# A minibinder on the strand edge of a STAS domain

The binder covered an exposed β-strand edge near the N-terminus of a STAS domain-containing protein from Mycolicibacterium, along with a hydrophobic helical patch beside it and a few charged side chains at the rim. No binding was measured; every structure and outcome here was a computational prediction.

Target sequence: MHWGRTGVLVSVAGRINAANADRFISRVHCAACGDWLVVDVTALESIDNSGISALDAINIRCERIGVRWALVAGDVVQHAVRHCGLNTVVPISASLTEALVSVQGHPSRQ

Starting binder, 87 residues: MEDRKKFIKSLEELIKKLRKKLKELEENGDSEAASKYAVLLRQAEDLLEAFKVTGKFPILVWIGPDGSEHYFSYEKVKKILEEFLKQ

Backbone model:
Amino acid sequence: MHWGRTGVLVSVAGRINAANADRFISRVHCAACGDWLVVDVTALESIDNSGISALDAINIRCERIGVRWALVAGDVVQHAVRHCGLNTVVPISASLTEALVSVQGHPSRQ
Amino acid sequence: MEDRKKFIKSLEELIKKLRKKLKELEENGDSEAASKYAVLLRQAEDLLEAFKVTGKFPILVWIGPDGSEHYFSYEKVKKILEEFLKQ
């Protein structure tokens, strides 16, 4: 057993929309109790404006509580995040490896 | 199995077996079973990658399309490995 905390990787499939965005936010917030958080949404089929707002809420909380985090997103979600201008504040990565490296205690943003 | 080194070797063996099983299921057209094995394979690969990059085993949370949650720690994945490798 090692000393110290570890991180959490949350992977999400299906859809994030108005019907489930609050539940999704709650689950991610509960998971954000480790040293770092990676949220992988590459398995999502779709995301709407409520889902994009959920990603923003996750970022706001992570900044507030000091948890380093990254979002791993495929093309669909990356386009939606960029279209809304959230790519400048949400730490988006194209791959799990990139995201994992980014949260390892170095304070640099991409 | 408390040795991290043994766990890594077992995890690599599980990944090999999962890839073989997934290929068989896809060739047989069993889409439902293939989907389940694809998720398990992805989580096994993610756990290994996380260890390679961070030196630690994080907690994995899977939120499925039906809203179900599955938590994977190295302890839980170890139990899955043992059951699968008995085959």

At the start, the binder's first strand extended the target's sheet, with Ile59, Val61 and Ile63 making backbone hydrogen bonds to target Gly7, Leu9, Ser11 and Ala13. In the loop before that strand, Pro58 rested on target Gly7 and Trp36. The binder's second helix lay across target Leu9, Leu96, Leu100 and Val101. Salt bridges joined binder Arg42 to target Asp40 and binder Glu69 to target Arg27.

Each step applied a set of mutations to the incumbent, the best design so far, and was judged against it. No mutation was tested alone, so the explanations are inferences.

## The paired strand and its loop

Step 1, R4M+V61T+I63K, greatly weakened predicted binding, and no reliable complex emerged. Binder Arg4 had made no lasting contact, but Val61 had packed on target Val10, and Ile63 on Val10 and Val12. A hydroxyl and a charged amine probably suited these nonpolar neighbours poorly. The starting design remained the incumbent.

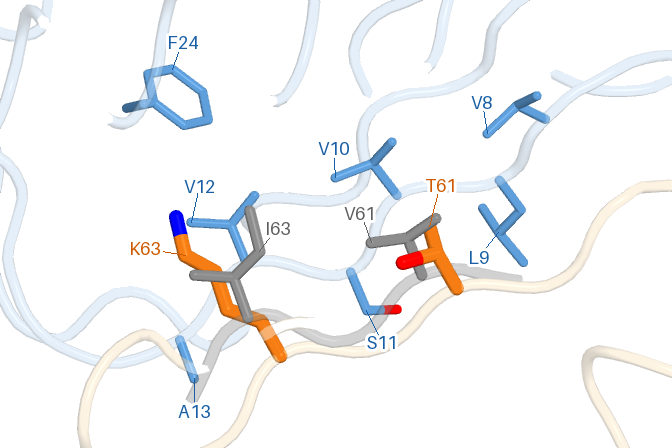
I63K and V61T beside target Val10, Ser11 and Val12, with old side chains in gray, new ones in orange and target residues in blue. Throughout, dashed lines are the polar contacts of just the one model drawn; the description keeps to bonds found in a majority of the models.

The call for step 2, R4K+L41H+P58A, was that predicted binding fell sharply. The variant could not be placed with confidence. Of the three binder residues, only Pro58 had held steady contacts, with target Gly7 and Trp36. Alanine offered less surface and a looser backbone at the entrance to the strand, though His41 might also have disturbed the binder's own helix.

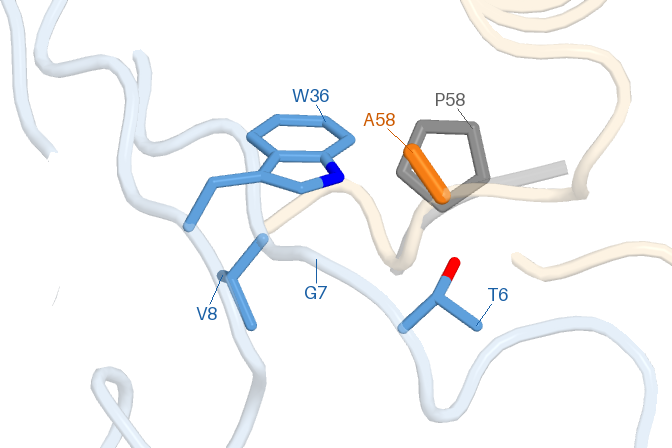
P58A near target Gly7 and Trp36.

In step 3, the R42E+K56Y+I63W variant's modelled grip was far looser than before, and its position was uncertain. Binder Lys56 had only grazed the target. Glu42, however, put a negative charge where arginine had paired with target Asp40, and tryptophan may have been too bulky for the place Ile63 had filled against target Val10 and Val12.

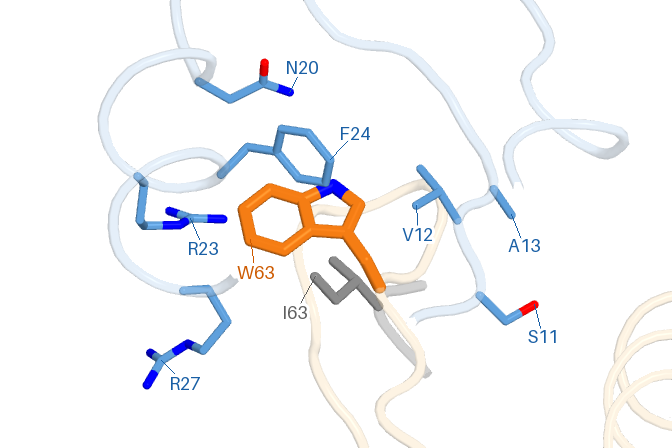
I63W among target Val12, Asn20, Phe24 and Arg27.

Step 4, R4K+K56A+F57W, had much lower predicted affinity than the incumbent. Binder Lys4 and Trp57 both packed on target Trp3, and Ala56 brushed it, but the backbone hydrogen bond from position 57 to target Thr6 disappeared. The new packing may have come at the cost of the loop's alignment.

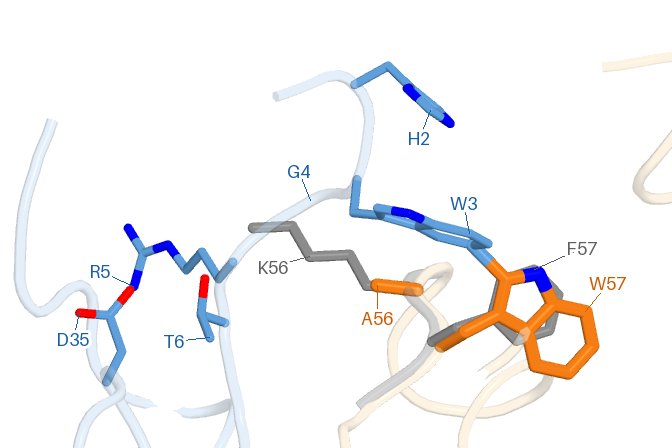
K56A and F57W near target Trp3, Arg5 and Thr6.

Step 5, P58Y+V61F+E69P, severely weakened binding in the model and left no dependable pose. Large aromatic rings replaced the binder's compact Pro58 and Val61, which had fitted against target Trp36 and Val10. Pro69 gave up the charge that had paired with target Arg27 and, lacking a backbone NH, may also have strained the binder's second strand.

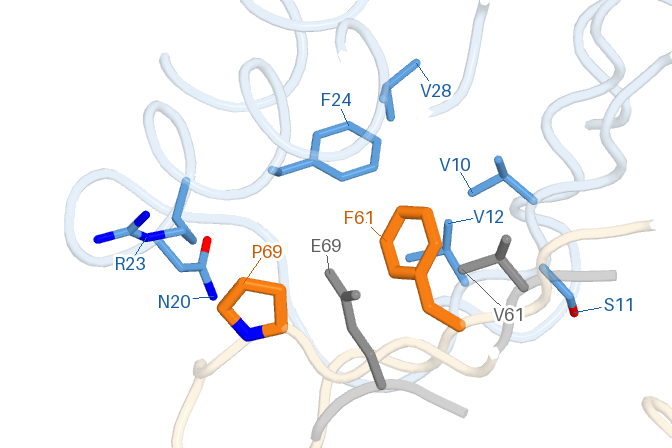
V61F and E69P near target Val10, Arg23 and Phe24.

For step 6, R42E+K56A+L60A, the call was a steep drop in expected binding. No convincing complex formed. Binder Glu42 again brought a like charge toward target Asp40, while Ala60 shortened the side chain that had covered target Leu9. Either seemed a likelier cause than the loss of Lys56's faint contacts.

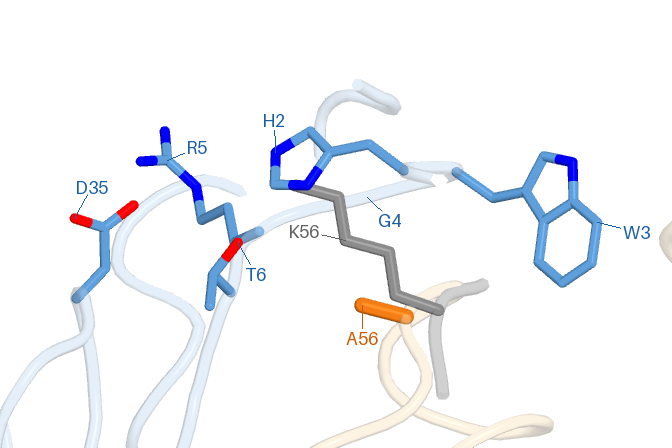
K56A beside target His2, Arg5 and Thr6.

## The helix face and the charged rim

In step 7, R4E+D46Q+P58R held the target far more loosely in the prediction. Binder Asp46 had sat near the like charge of target Asp40, and neutral Gln46 hydrogen-bonded to both Asp40 and Ser11. Yet Glu4 stayed out of contact, Arg58 traded target Gly7 and Trp36 for Thr6, and the binder shifted. Its Ile59 lost the backbone bond to Gly7, while Val61 and Ile63 came off target Val10 and Val12, respectively. The local gain apparently could not pay for a disturbed strand.

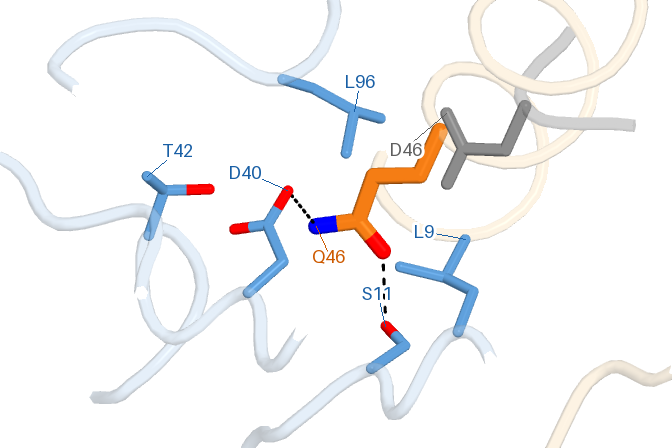
D46Q among target Ser11, Asp40 and Leu96.

Predicted affinity in step 8, D46S+E49N+I63V, was far below the incumbent's, with no trustworthy placement. All three side chains became shorter. Binder Asp46 had packed on target Leu9 and Leu96, Glu49 had reached Leu96 and Thr97, and Ile63 had covered Val10 and Val12. Helix and strand may have lost their reach together.

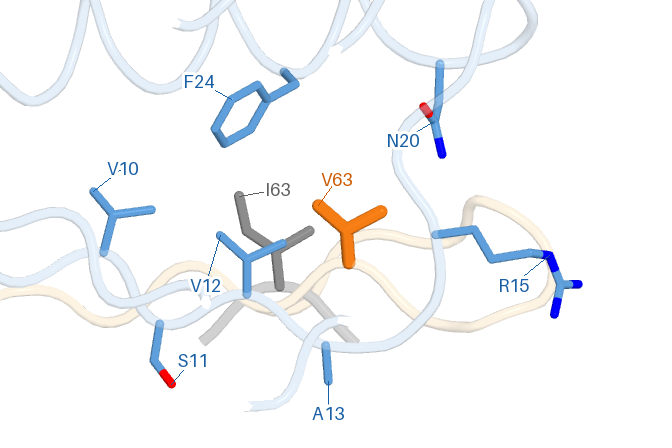
I63V beside target Val10, Val12 and Phe24.

Step 9, D46S+E49K+K56F, strongly weakened computed binding. Binder Ser46 only skimmed target Leu9 and Leu96, where aspartate had packed. Lys49 lay against target Leu96 and Thr97 without glutamate's hydrogen bond to the latter. Phe56 gained packing on target Gly4 and Arg5, which apparently did not offset the losses along the helix.

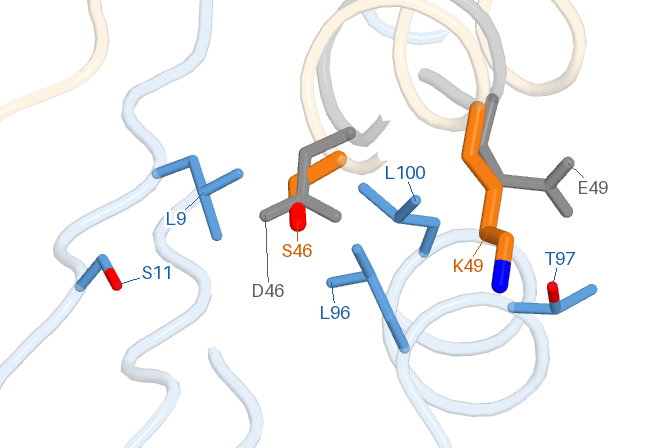
E49K and D46S facing target Leu9, Leu96 and Thr97.

The call on step 10, R42N+F57M+E69Y, was that modelled binding dropped a long way. Binder Asn42, short and neutral, lost both the salt bridge to target Asp40 and the hydrogen bond to target Thr42. Tyr69 still leaned on target Arg27 but could not pair with its charge. Since Met57 kept the backbone bond to target Thr6, the missing salt bridges were the likelier explanation. The starting design was still the incumbent.

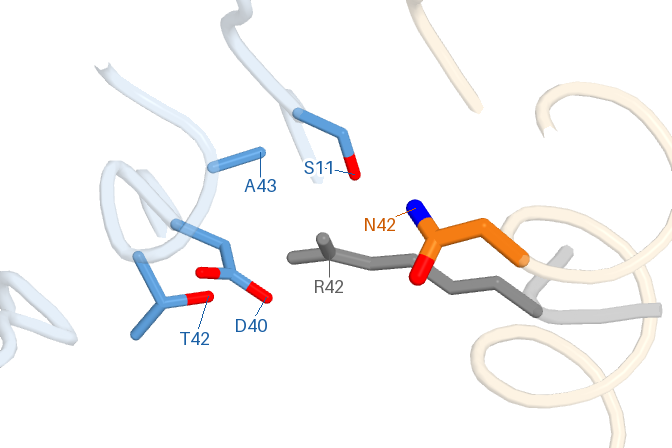
R42N opposite target Asp40 and Thr42.

## The nonpolar surfaces of strand and helix

In step 11, the E12K+S31A+V61I variant's predicted grip was tighter than before. Binder positions 12 and 31 made no steady contact with either side chain. Ile61 kept valine's backbone bonds to target Leu9 and Ser11 and its packing on Val10, and also reached Val8. Isoleucine plausibly fitted because it preserved the strand-favoring β-branch while adding a little nonpolar surface, although the other mutations could have helped through the binder's fold. All three were carried forward in the new incumbent.

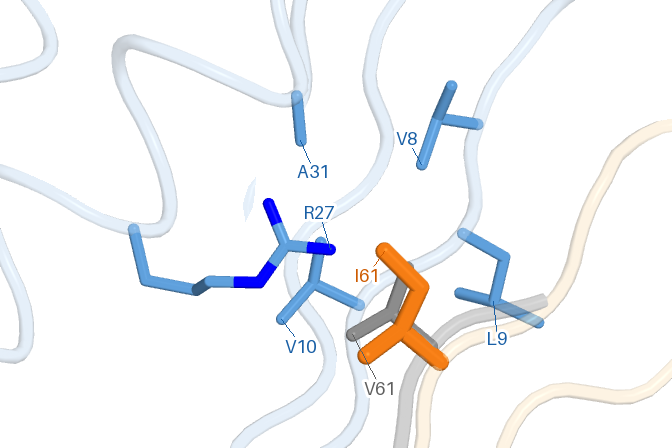
V61I beside target Val8, Leu9 and Val10.

Step 12, V53A+E69W+Y74V, came out lower in predicted affinity than that incumbent. Binder Ala53 still touched target Leu100 but no longer reached Val101. Trp69 packed on target Arg27 and Ala31 at the price of the salt bridge. Val74 stayed on target Trp3 as tyrosine had, and binder Glu49 gained a bond to the backbone of target Thr97. The lost charge pair and thinner helix packing probably outweighed the gains, and the variant was dropped.

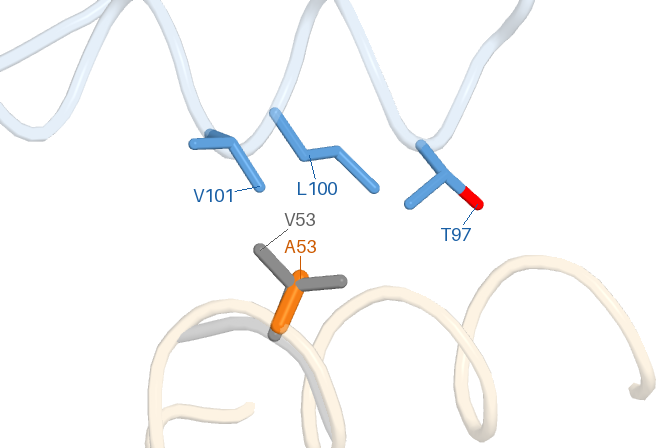
V53A facing target Leu100 and Val101.

Step 13, E49Q+V53Q+Y71M, weakened predicted binding by a wide margin. Binder Gln49 lost Glu49's hold on target Leu96 and Thr97, polar Gln53 kept Val101 but left Leu100, and Met71 could not replace tyrosine's hydrogen bond to target Arg27. The binder moved, pulling its Arg42 off target Asp40 and Thr42 and its Asp46 off Leu9. Position 53 may have needed a nonpolar side chain to seat the helix.

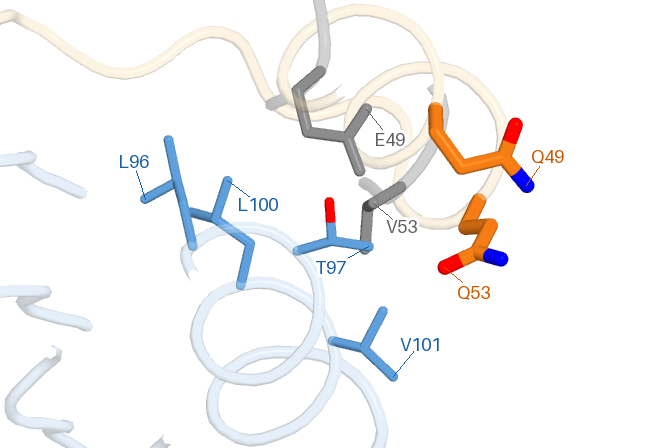
V53Q and E49Q near target Leu96, Thr97, Leu100 and Val101.

For step 14, E49D+V53F+K56M, the call was much weaker expected binding, and the model settled on no clear pose. Binder Asp49 may have been too short to reach target Thr97, and Phe53 too large for valine's place against Leu100 and Val101. Lys56 had only brushed target Trp3, so its replacement had little contact to lose.

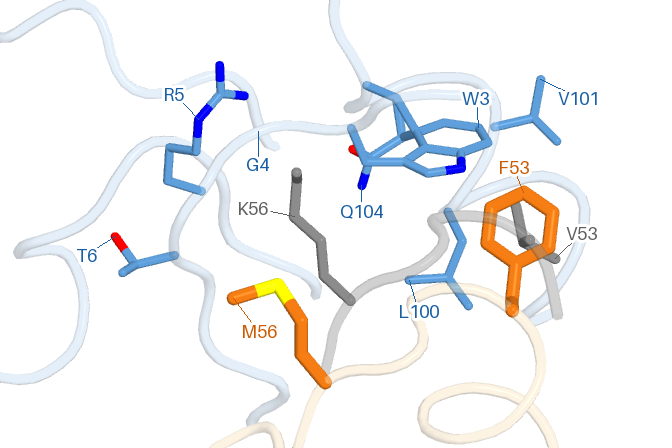
V53F and K56M near target Trp3, Arg5, Leu100 and Val101.

## The loop and the surrounding rim

In step 15, F57P+L60V+I80L gripped the target more tightly in the model. Binder Phe57 had packed on target Trp3 in the incumbent; Pro57 kept that contact and restored the backbone bond to target Thr6. Val60 covered target Leu9 as leucine had, and Leu80 stayed outside the interface. Nearby, binder Phe51 gained packing on Trp3, Thr54 met target Trp36, and Lys56 bonded to the backbone of target Arg5, although Arg42 lost its bond to target Thr42. Consecutive prolines may have stiffened the loop in a useful shape, with Val60 favoring the strand. This variant became the incumbent.

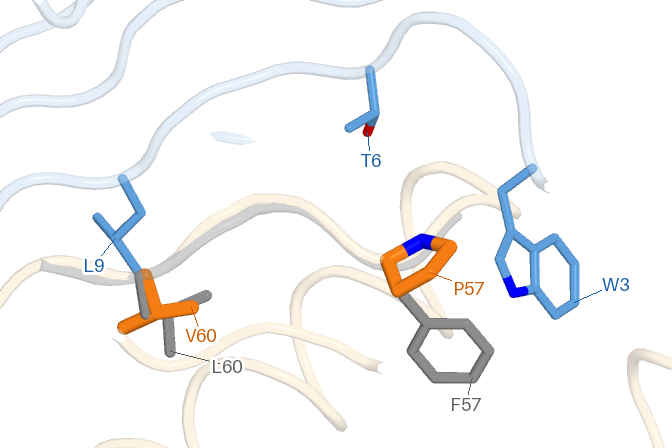
F57P and L60V beside target Trp3, Thr6 and Leu9.

Step 16, R42Y+E69D+Y74L, had far lower computed affinity than the new incumbent. Binder Asp69 preserved the salt bridge to target Arg27, but Tyr42 merely grazed target Asp40 where arginine had paired with it. Leu74 lost tyrosine's hydrogen bond to the backbone of target Met1 and most of its contact with Trp3. Binder Phe7 also left Trp3, and Pro58 left target Gly7, suggesting that the hold on the target's N-terminus had slackened.

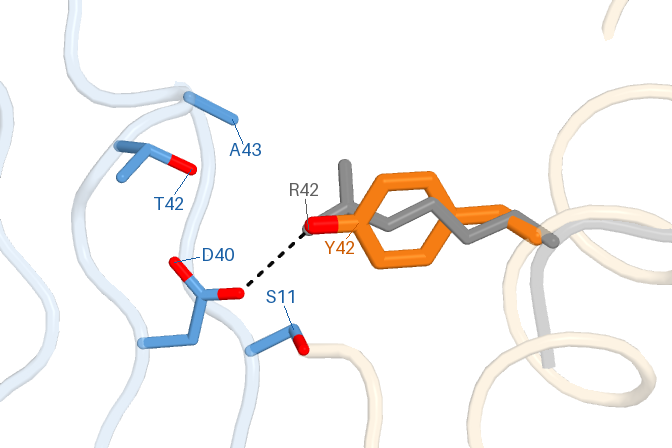
R42Y near target Ser11, Asp40 and Thr42.

Step 17, F7Q+E49K+I61P, drastically weakened predicted binding and gave no credible complex. Binder Ile61 had made backbone bonds to target Leu9 and Ser11, and proline, with no NH to donate, could not sustain that pairing in full. Gln7 also removed the ring that had packed on target Met1 and Trp3, while Lys49 reversed the charge of Thr97's bonding partner.

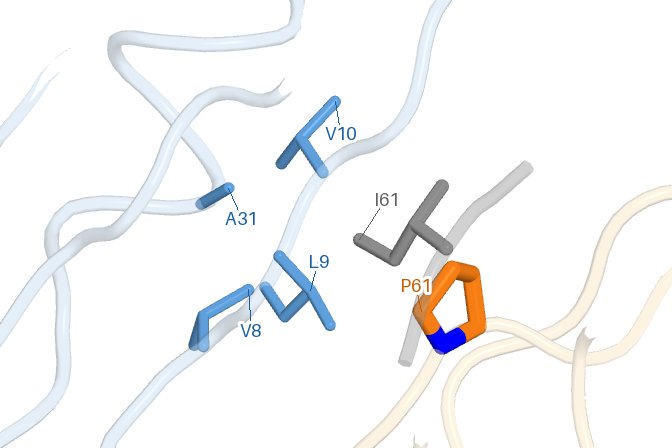
I61P, laid onto the earlier design's pose, beside target Val8, Leu9 and Val10.

The call for step 18, F7L+R42I+P57M, was a large fall in modelled binding. Binder Leu7 lost phenylalanine's contacts with target Met1 and Trp3, and Ile42 lost the salt bridge to target Asp40. Met57 gave up Trp3 and scarcely met target Thr6. Binder Phe51 left Trp3 too, and the bonds from Lys56 and Tyr74 to the target's backbone vanished. These contacts around the N-terminus seemed to depend on one another.

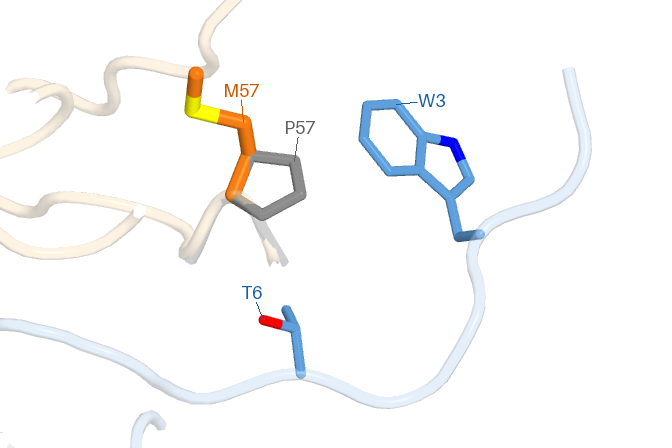
P57M beside target Trp3 and Thr6.

In step 19, the E49Q+P58A+I61V variant's predicted grip was looser than the incumbent's. Binder Gln49 kept the hydrogen bond to target Thr97 and added packing on Leu96. However, Ala58 held target Trp36 without Gly7, and Val61 held Val10 without Val8. Binder Lys56 lost its bond to target Arg5, and Tyr74 let go of Met1 and Trp3. The losses were consistent with a role for both Pro58 and Ile61, and the incumbent stayed.

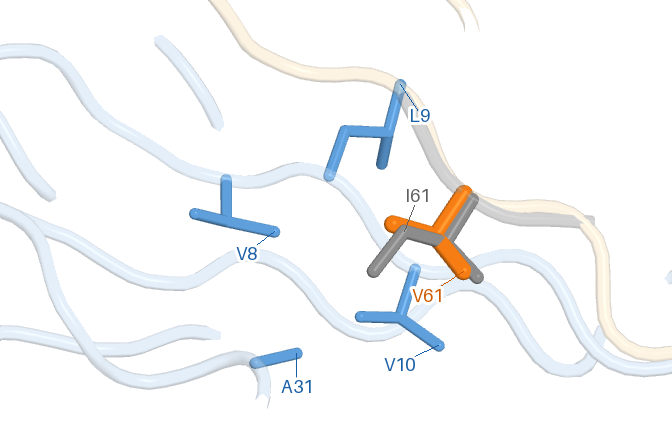
I61V beside target Val8 and Val10.

## The whole interface

The best design was the step 15 variant, carrying E12K+S31A+F57P+L60V+V61I+I80L. It was predicted to bind far better than the starting design, with a confidently modelled interface.

Final binder: MEDRKKFIKSLKELIKKLRKKLKELEENGDAEAASKYAVLLRQAEDLLEAFKVTGKPPIVIWIGPDGSEHYFSYEKVKKLLEEFLKQ

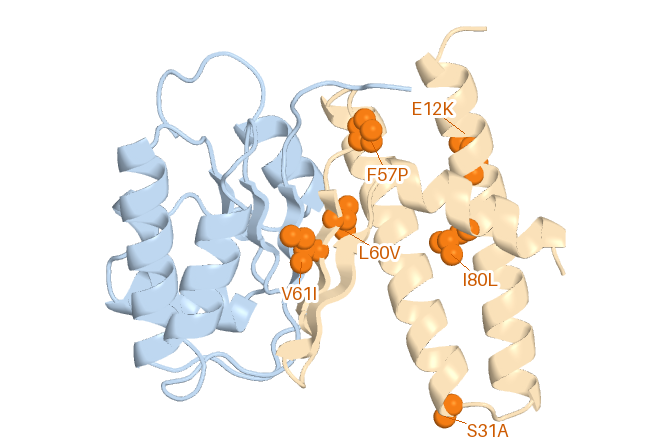
The whole final complex, with the target in pale blue, the binder in pale orange and side chains that differ from the start as orange spheres.

The predictions favored a binder that paired its backbone with the target's Gly7 to Ala13 edge and lined it with β-branched nonpolar side chains. Ile61 covered target Val8 and Val10, Ile63 covered Val10 and Val12, and Val60 sufficed over Leu9. Just before the strand, Pro57 and Pro58 held the loop against target Trp3, Thr6, Gly7 and Trp36, with the binder's aromatic Phe7, Phe51 and Tyr74 gathered around Trp3.

On the binder's helix, the model favored compact, nonpolar Val53 against target Leu100 and Val101, enough side chain at 46 to cover Leu9 and Leu96, and a hydrogen-bonding partner for Thr97 at 49. At the rim, it favored Arg42 opposite target Asp40, and an acid at 69 with Tyr71 opposite Arg27.

The changes to avoid, each seen only alongside other mutations, were polar or bulky residues at binder positions 53, 61 and 63, proline within the paired strand, replacement of either loop proline, and loss of either salt bridge. Added packing at the margins did not rescue the predicted binding of variants that gave up these central contacts.